Antibody replacements against a Nocardia wallacei DUF1048 protein

The binder, an antibody Fv, covers the N-terminal tip and first helix of the target, a DUF1048 domain-containing protein from Nocardia wallacei, along with a neighbouring stretch of helices and loops. All structures and binding effects here are computed predictions, and none is an experimental finding.

Target sequence: MGIRDIVEGKREWRAHMARVKSLPSDYQIVYQEMQKYFFKVGPVELADGSLLSGVVDFFEEGVADGKGVMELIGDDVAAFCDDLIKDSPTYADIYQAAAREATPGTK

Starting binder: VH: EVQLVESGGGLVQPGGSLRLSCAASGFPLYGFAIHWVRQAPGKGLEWVAYIFAYKNKISYADSVKGRFTISADTSKNTAYLQMNSLRAEDTAVYYCARVPVLGFLEDLLGDDLDDIYWGQGTLVTVSS VL: DIQMTQSPSSLSASVGDRVTITCRASQSIDDVLAWYQQKPGKAPKLLIYSADILESGVPSRFSGSRSGTDFTLTISSLQPEDFATYYCQQDYNDGWTFGQGTKVEIK

Structure prediction before any mutation:
Amino acid sequence: MGIRDIVEGKREWRAHMARVKSLPSDYQIVYQEMQKYFFKVGPVELADGSLLSGVVDFFEEGVADGKGVMELIGDDVAAFCDDLIKDSPTYADIYQAAAREATPGTK
Amino acid sequence: EVQLVESGGGLVQPGGSLRLSCAASGFPLYGFAIHWVRQAPGKGLEWVAYIFAYKNKISYADSVKGRFTISADTSKNTAYLQMNSLRAEDTAVYYCARVPVLGFLEDLLGDDLDDIYWGQGTLVTVSS
Amino acid sequence: DIQMTQSPSSLSASVGDRVTITCRASQSIDDVLAWYQQKPGKAPKLLIYSADILESGVPSRFSGSRSGTDFTLTISSLQPEDFATYYCQQDYNDGWTFGQGTKVEIK
Repeated sequence: MGIRDIVEGKREWRAHMARVKSLPSDYQIVYQEMQKYFFKVGPVELADGSLLSGVVDFFEEGVADGKGVMELIGDDVAAFCDDLIKDSPTYADIYQAAAREATPGTK
Repeated sequence: EVQLVESGGGLVQPGGSLRLSCAASGFPLYGFAIHWVRQAPGKGLEWVAYIFAYKNKISYADSVKGRFTISADTSKNTAYLQMNSLRAEDTAVYYCARVPVLGFLEDLLGDDLDDIYWGQGTLVTVSS
Repeated sequence: DIQMTQSPSSLSASVGDRVTITCRASQSIDDVLAWYQQKPGKAPKLLIYSADILESGVPSRFSGSRSGTDFTLTISSLQPEDFATYYCQQDYNDGWTFGQGTKVEIK
């Protein structure tokens, strides 16, 4: 695990984001809100890329079906995101526990 | 602020043991590969081991296999290098370095982080 | 294991000189080679990855090239702050191998 993995990871991520940028503008706005939400919550499925790749796959199908993004996912983006990850552990729980031990008595 | 702080170095006799720590702050250790690299005084760099805790991937240099054990405690955001059966040739400054192997980290952590971030090192001296 | 043979072991040059450092891999490693700069008492700093890609914030006087298993770091016009030791590093296999280093001394 090294420089090669950094380069491959960045290339794969940029290709993923290029797929996002090819979506209609309403889909892009919602995708960015979903990405922001998942980065805040930190589900472990972020690490293998399947969660966000699956979201884009689903959105591309909705576009092909001629649907608007809110028709596809409903009007509560956070509820949809919560349903996608309802059984997943998160990095935030792990990181917050570690951060508390690393900075005792100063916060 | 991102920090990696090595500790646990010191003077030890041949055949002895030490445990080095690599304490991470400002980022979750879980999502990164953590490497140990050592440098003997006046010598070049030598890779020792890595751990990628998310996928439980571990690898060692041949020179340390069977004597050194790398591990991580994600609840403490810390990686460890347990060094047993120490020899004089293990005398070195030991660096830990983090490697952002997950592509989304580029957007999560921002552009102001180096691709490979190194700690300051901890000195291990193996001498009679 | 992959061996990295780096040359020269040391060199002396004047400010403004063109400096060339080479590494040879014992087998094909594609372009999976990095160059590091290390100043006394400091951790290494990544300069070049994937043989010829400059890390962010690194001056453009640094460049890398590849011909088969031969890799070259070039400093086009040596500056006083370029006094350091330089290492090549392969990352092709599951583990790193460094060259033995090249010490660059400013006359």

H: and L: mark the binder's heavy and light chains, each numbered sequentially; unprefixed residues belong to the target. Each mutant is built on, and compared with, the baseline, meaning the best design so far.

1. Q: What happens with F to I at position H:52? A: The mutant scores far below the baseline. In CDR-H2, H:F52 lies against M1; with isoleucine, the model finds no reliable pose. A branched side chain probably cannot replace the broad aromatic face that cradles the methionine.

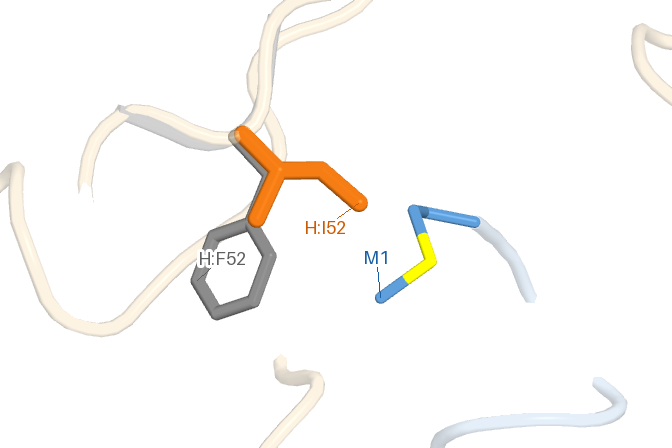
F to I at H:52 near M1, overlaid on the baseline pose, with the old side chain gray, the new one orange and target residues blue. Dashes in these pictures mark polar contacts in a single prediction; the text follows the consensus of the predictions, so the two can differ.

2. Q: What about G to Q at positions H:26 and H:103, with D to M at L:91? A: The combination is predicted to be very damaging, and its placement is uncertain. The glycines only grazed the target, while L:D91 hydrogen-bonded to the backbone of I3 and R4. Methionine cannot reproduce those bonds, though the bulkier glutamines may also contribute.

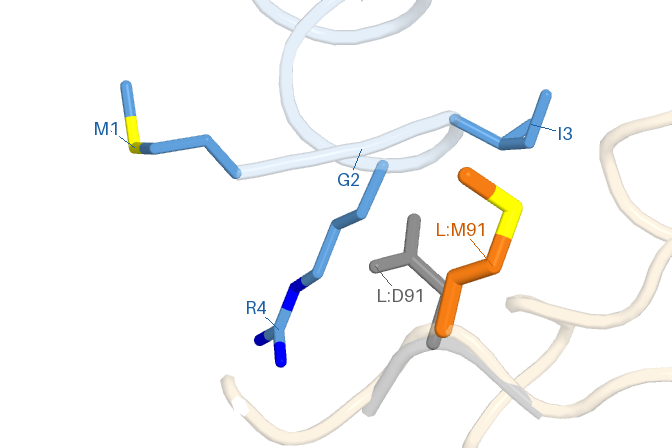
D to M at L:91 beside M1, G2, I3 and R4, overlaid on the baseline pose.

3. Q: How do Y to L at position H:30 and Y to R at H:54 fare? A: Together they score below the baseline. H:Y30 rested on V44 and Y91, and H:Y54 on A47. Losing aromatic cover may matter, but without a trustworthy pose the explanation stays open.

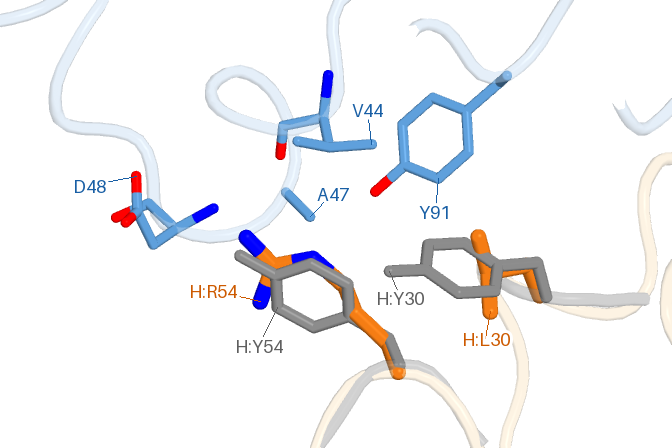
Y to L at H:30 and Y to R at H:54 near V44, A47, D48 and Y91, overlaid on the baseline pose.

4. Q: What follows from P to A at position H:100? A: It is predicted to be advantageous and becomes the baseline. Proline packed against I6, which alanine hardly reaches, but the light chain gains contacts with I3 and I6. Freeing the CDR-H3 backbone may let the helix settle better, despite contacts lost with Y95 and A98.

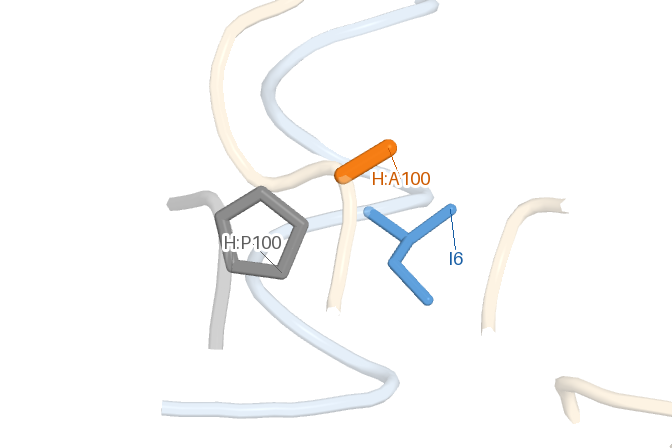
P to A at H:100, next to I6.

5. Q: What does L to Y at position H:102 do? A: It is predicted to be tolerated, without gain, so the baseline stands. Tyrosine keeps leucine's contact with A47 and adds D48. The loss of the salt bridge from H:E106 to R14, and of the hydrogen bond from L:Y49 to K10, may offset this.

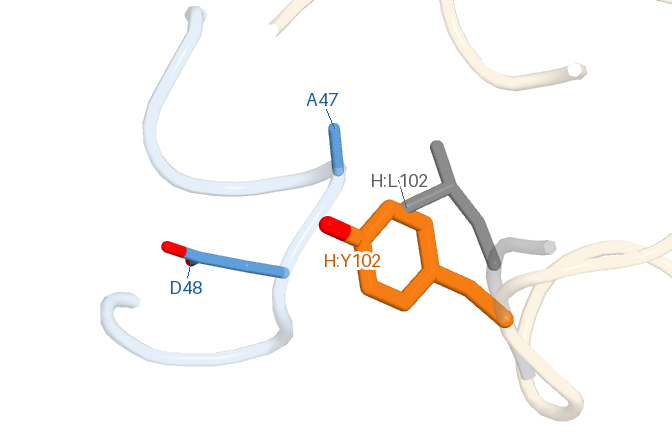
L to Y at H:102, with A47 and D48.

6. Q: And L to F at position H:102, with V to I at L:32? A: This pair scores above the baseline and is carried forward. Phenylalanine also extends from A47 to D48, while isoleucine keeps valine's contacts with I3 and R4, perhaps filling that space better. Framework H:S75 gains a backbone hydrogen bond with A98. Neither replacement can be credited alone.

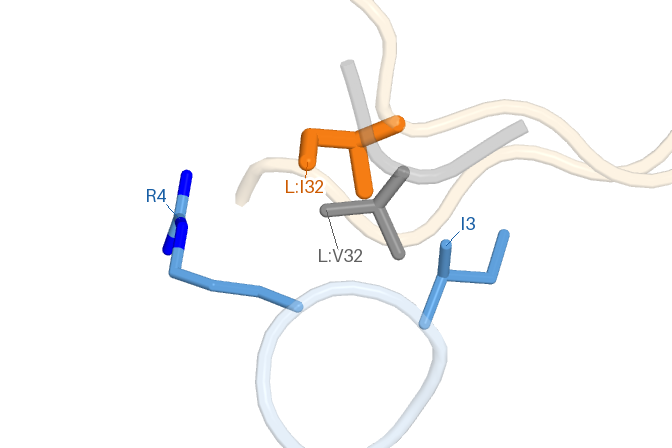
V to I at L:32, with I3 and R4.

7. Q: What comes of P to F at position H:28, Y to R at H:30 and V to Y at H:101? A: The mutant scores below the baseline. H:F28 adds Y95 to its contact with Y91, and H:Y101 keeps M1 and D5, but H:R30 loses tyrosine's hold on Y91. As in mutant 3, removing this ring is a plausible cost. The salt bridge from H:E106 to K10 also disappears.

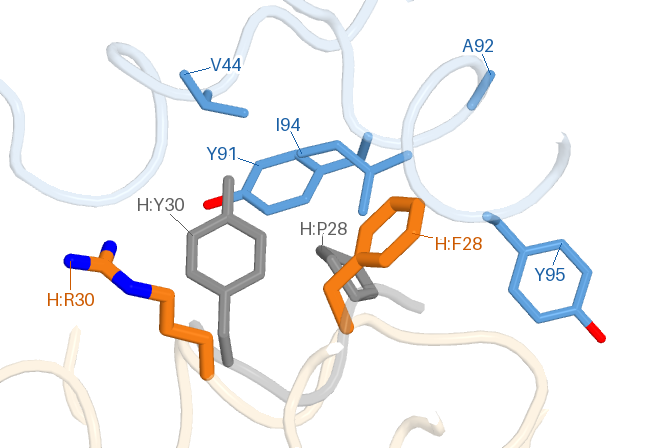
P to F at H:28 and Y to R at H:30, near V44, Y91, I94 and Y95.

8. Q: How does Y to H at position H:50 compare? A: It scores about level with the baseline and is not kept. Histidine still lies against M1, suggesting that a smaller ring suffices, although L:W96 loses its hydrogen bond to the M1 backbone.

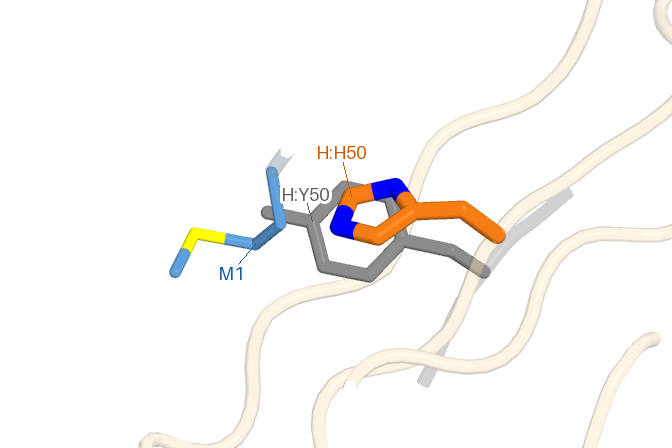
Y to H at H:50, beside M1.

9. Q: What results from L to I at position H:29 and G to F at H:31? A: The prediction is advantageous, giving a new baseline. Neither original CDR-H1 residue held the target steadily, nor does H:I29. H:F31, however, reaches V44, A47 and Y91. Covering this hydrophobic patch is the likelier source of the gain.

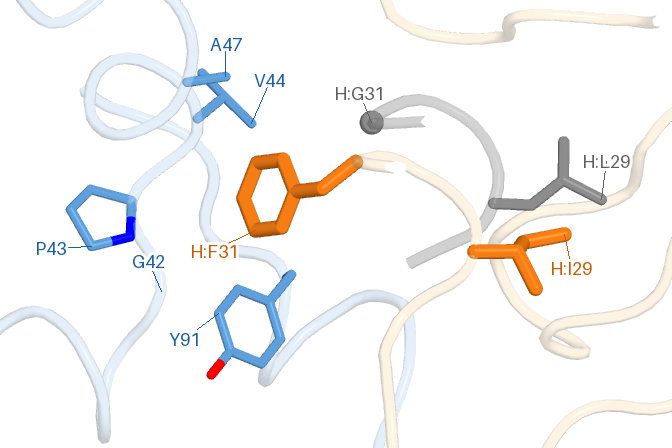
L to I at H:29 and G to F at H:31, near P43, V44, A47 and Y91.

10. Q: What about Y to S at position H:54, N to S at H:56 and D to N at H:115? A: The trio scores above the baseline and replaces it. H:S54 gives up tyrosine's hydrogen bond to D48 and only brushes A47; H:56 remains out of steady contact. H:N115 stays against I6 and exchanges a salt bridge with K10 for a hydrogen bond. Meanwhile H:F31 reaches L46 and H:K55 bonds to the A47 backbone, so the smaller serine may allow a closer fit.

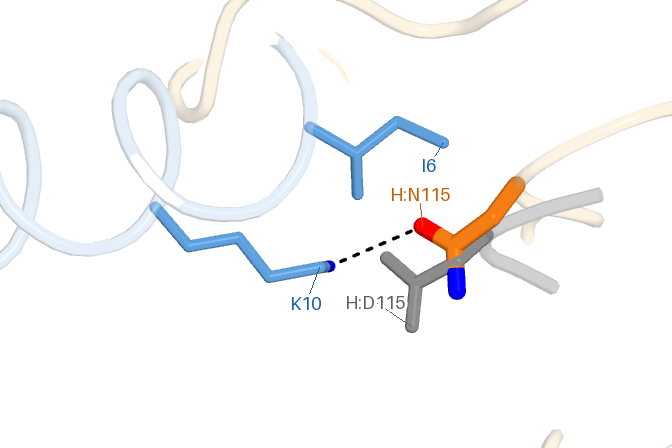
D to N at H:115, with I6 and K10.

11. Q: How do F to L at position H:27, G to S at H:103 and D to R at H:107 fare? A: They are predicted to be severely damaging. H:27 loses a faint contact with I94. H:S103 meets W13 but forfeits glycine's backbone hydrogen bond with G9. H:R107 retains F39 but loses aspartate's hydrogen bond to W13. Added bulk and positive charge may both disturb CDR-H3 beside this lysine- and arginine-bearing helix.

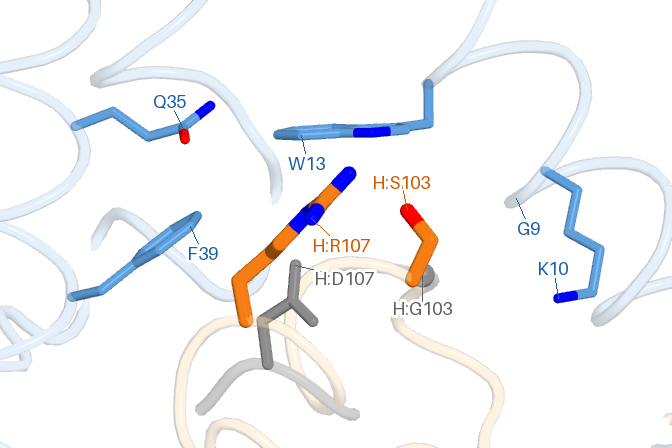
G to S at H:103 and D to R at H:107, near G9, K10, W13 and F39.

12. Q: What happens with F to R at position H:31, V to A at H:99 and Y to F at L:92? A: The score falls far below the baseline, with no dependable pose. H:F31 covered L46, A47 and Y91, H:V99 met G2 and I6, and L:Y92 held R4. Placing a charge on a hydrophobic patch and shrinking the valine are both plausible causes.

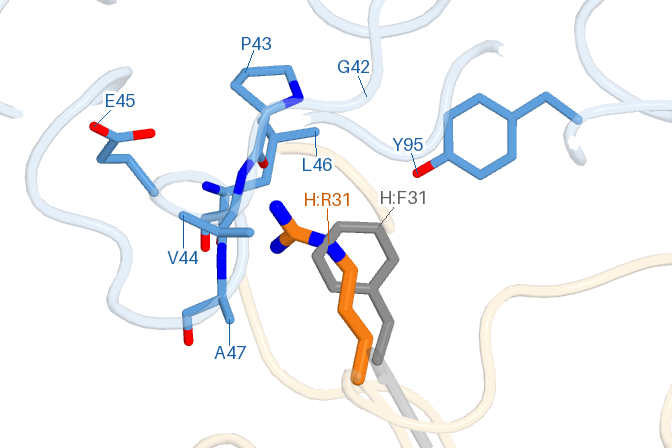
F to R at H:31 near V44, L46 and A47, overlaid on the baseline pose.

13. Q: What follows from V to R at position H:101, L to H at H:108 and L to W at H:109? A: Heavy damage is predicted. The pose shifts, and H:R101 bonds to the A47 backbone, abandoning valine's partners M1 and D5. H:H108 still meets F39, and H:109 still lacks a steady partner. Losing the packing at the N-terminus may explain the shift.

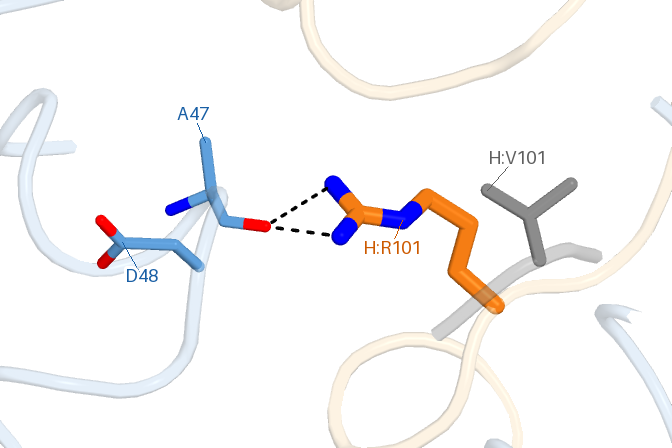
V to R at H:101 near A47 and D48, with the old binder overlaid on the new pose.

14. Q: And F to V at position H:31, N to D at H:115 and I to V at L:32? A: This mutant scores below the baseline. H:V31 loses L46 and Y91 and scarcely reaches A47, while L:V32 keeps I3 but loses R4. H:D115 restores the salt bridge with K10, which apparently cannot make up for the thinner packing.

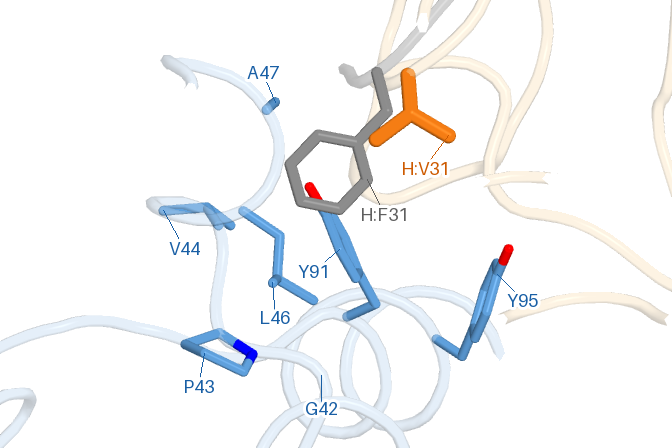
F to V at H:31, near V44, L46, A47 and Y91.

15. Q: What does F to L at position H:102 do? A: It is predicted to be tolerated, leaving the baseline unchanged. Both side chains rest on A47, though hydrogen bonds to the A47 and G9 backbones lapse elsewhere. A ring seems optional here, which hints that L:I32 mattered in mutant 6.

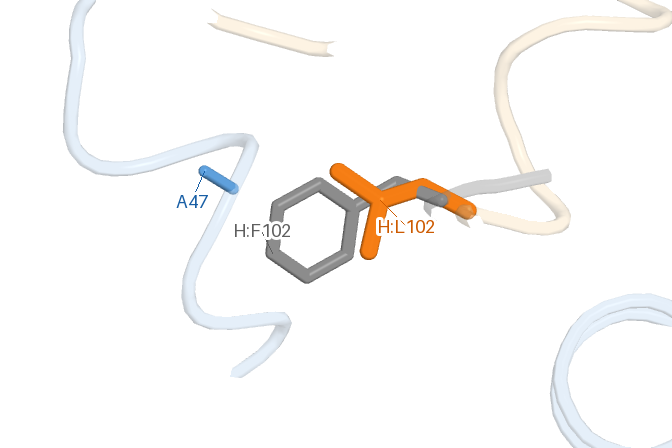
F to L at H:102, beside A47.

16. Q: What comes of F to P at position H:104, L to F at H:109 and N to D at H:115? A: The mutant scores far below the baseline. H:F104 spanned W13, F39 and L46, whereas proline reaches only W13. H:109 still makes no steady contact, and H:D115 again pairs with K10. Vacating the hydrophobic site, perhaps while distorting the loop, is the likeliest cause.

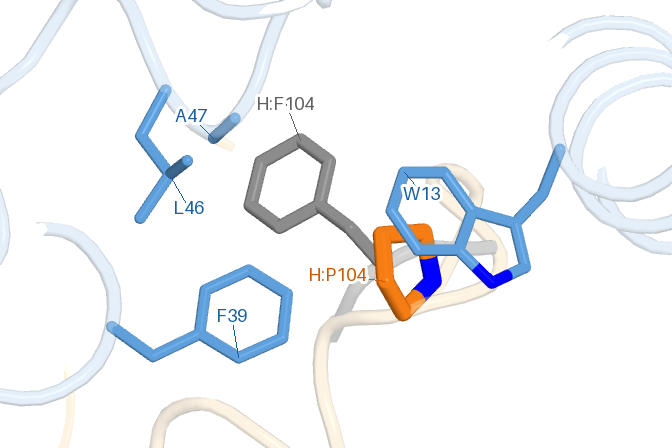
F to P at H:104, with W13, F39, L46 and A47.

The best design overall is mutant 10, which scores far above the start and has a confidently predicted interface. It carries H:I29, H:F31, H:S54, H:S56, H:A100, H:F102, H:N115 and L:I32.

Final binder: VH: EVQLVESGGGLVQPGGSLRLSCAASGFPIYFFAIHWVRQAPGKGLEWVAYIFASKSKISYADSVKGRFTISADTSKNTAYLQMNSLRAEDTAVYYCARVAVFGFLEDLLGDDLDNIYWGQGTLVTVSS VL: DIQMTQSPSSLSASVGDRVTITCRASQSIDDILAWYQQKPGKAPKLLIYSADILESGVPSRFSGSRSGTDFTLTISSLQPEDFATYYCQQDYNDGWTFGQGTKVEIK

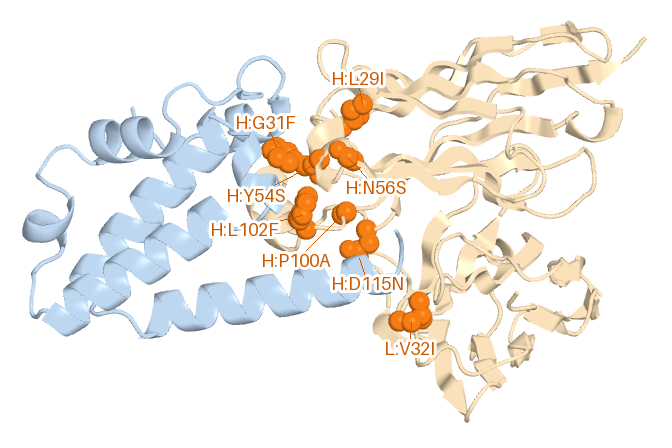
The final complex, with the target pale blue, the binder pale orange and side chains that differ from the start as orange spheres.

The predictions favor enclosing the target's N-terminus: rings at H:50 and H:52 around M1, valines at H:99 and H:101, and hydrogen bonds to the target backbone from H:H35, L:D91 and L:W96. Along the first helix, they favor alanine over proline at H:100, and designs with isoleucine at L:32, glycine at H:103, aspartate at H:107 and a polar partner for K10 at H:115.

The neighbouring hydrophobic surface appears to want aromatics: H:Y30 on V44 and Y91, H:F31 on L46, A47 and Y91, and H:F104 among W13, F39 and L46. H:102 accepts leucine, phenylalanine or tyrosine, and H:54 can be small. The modelled results argue against isoleucine at H:52 and, less certainly because those replacements came in groups, against shrinking H:31 or H:104, enlarging H:103, or placing arginine at H:30, H:31, H:101 or H:107.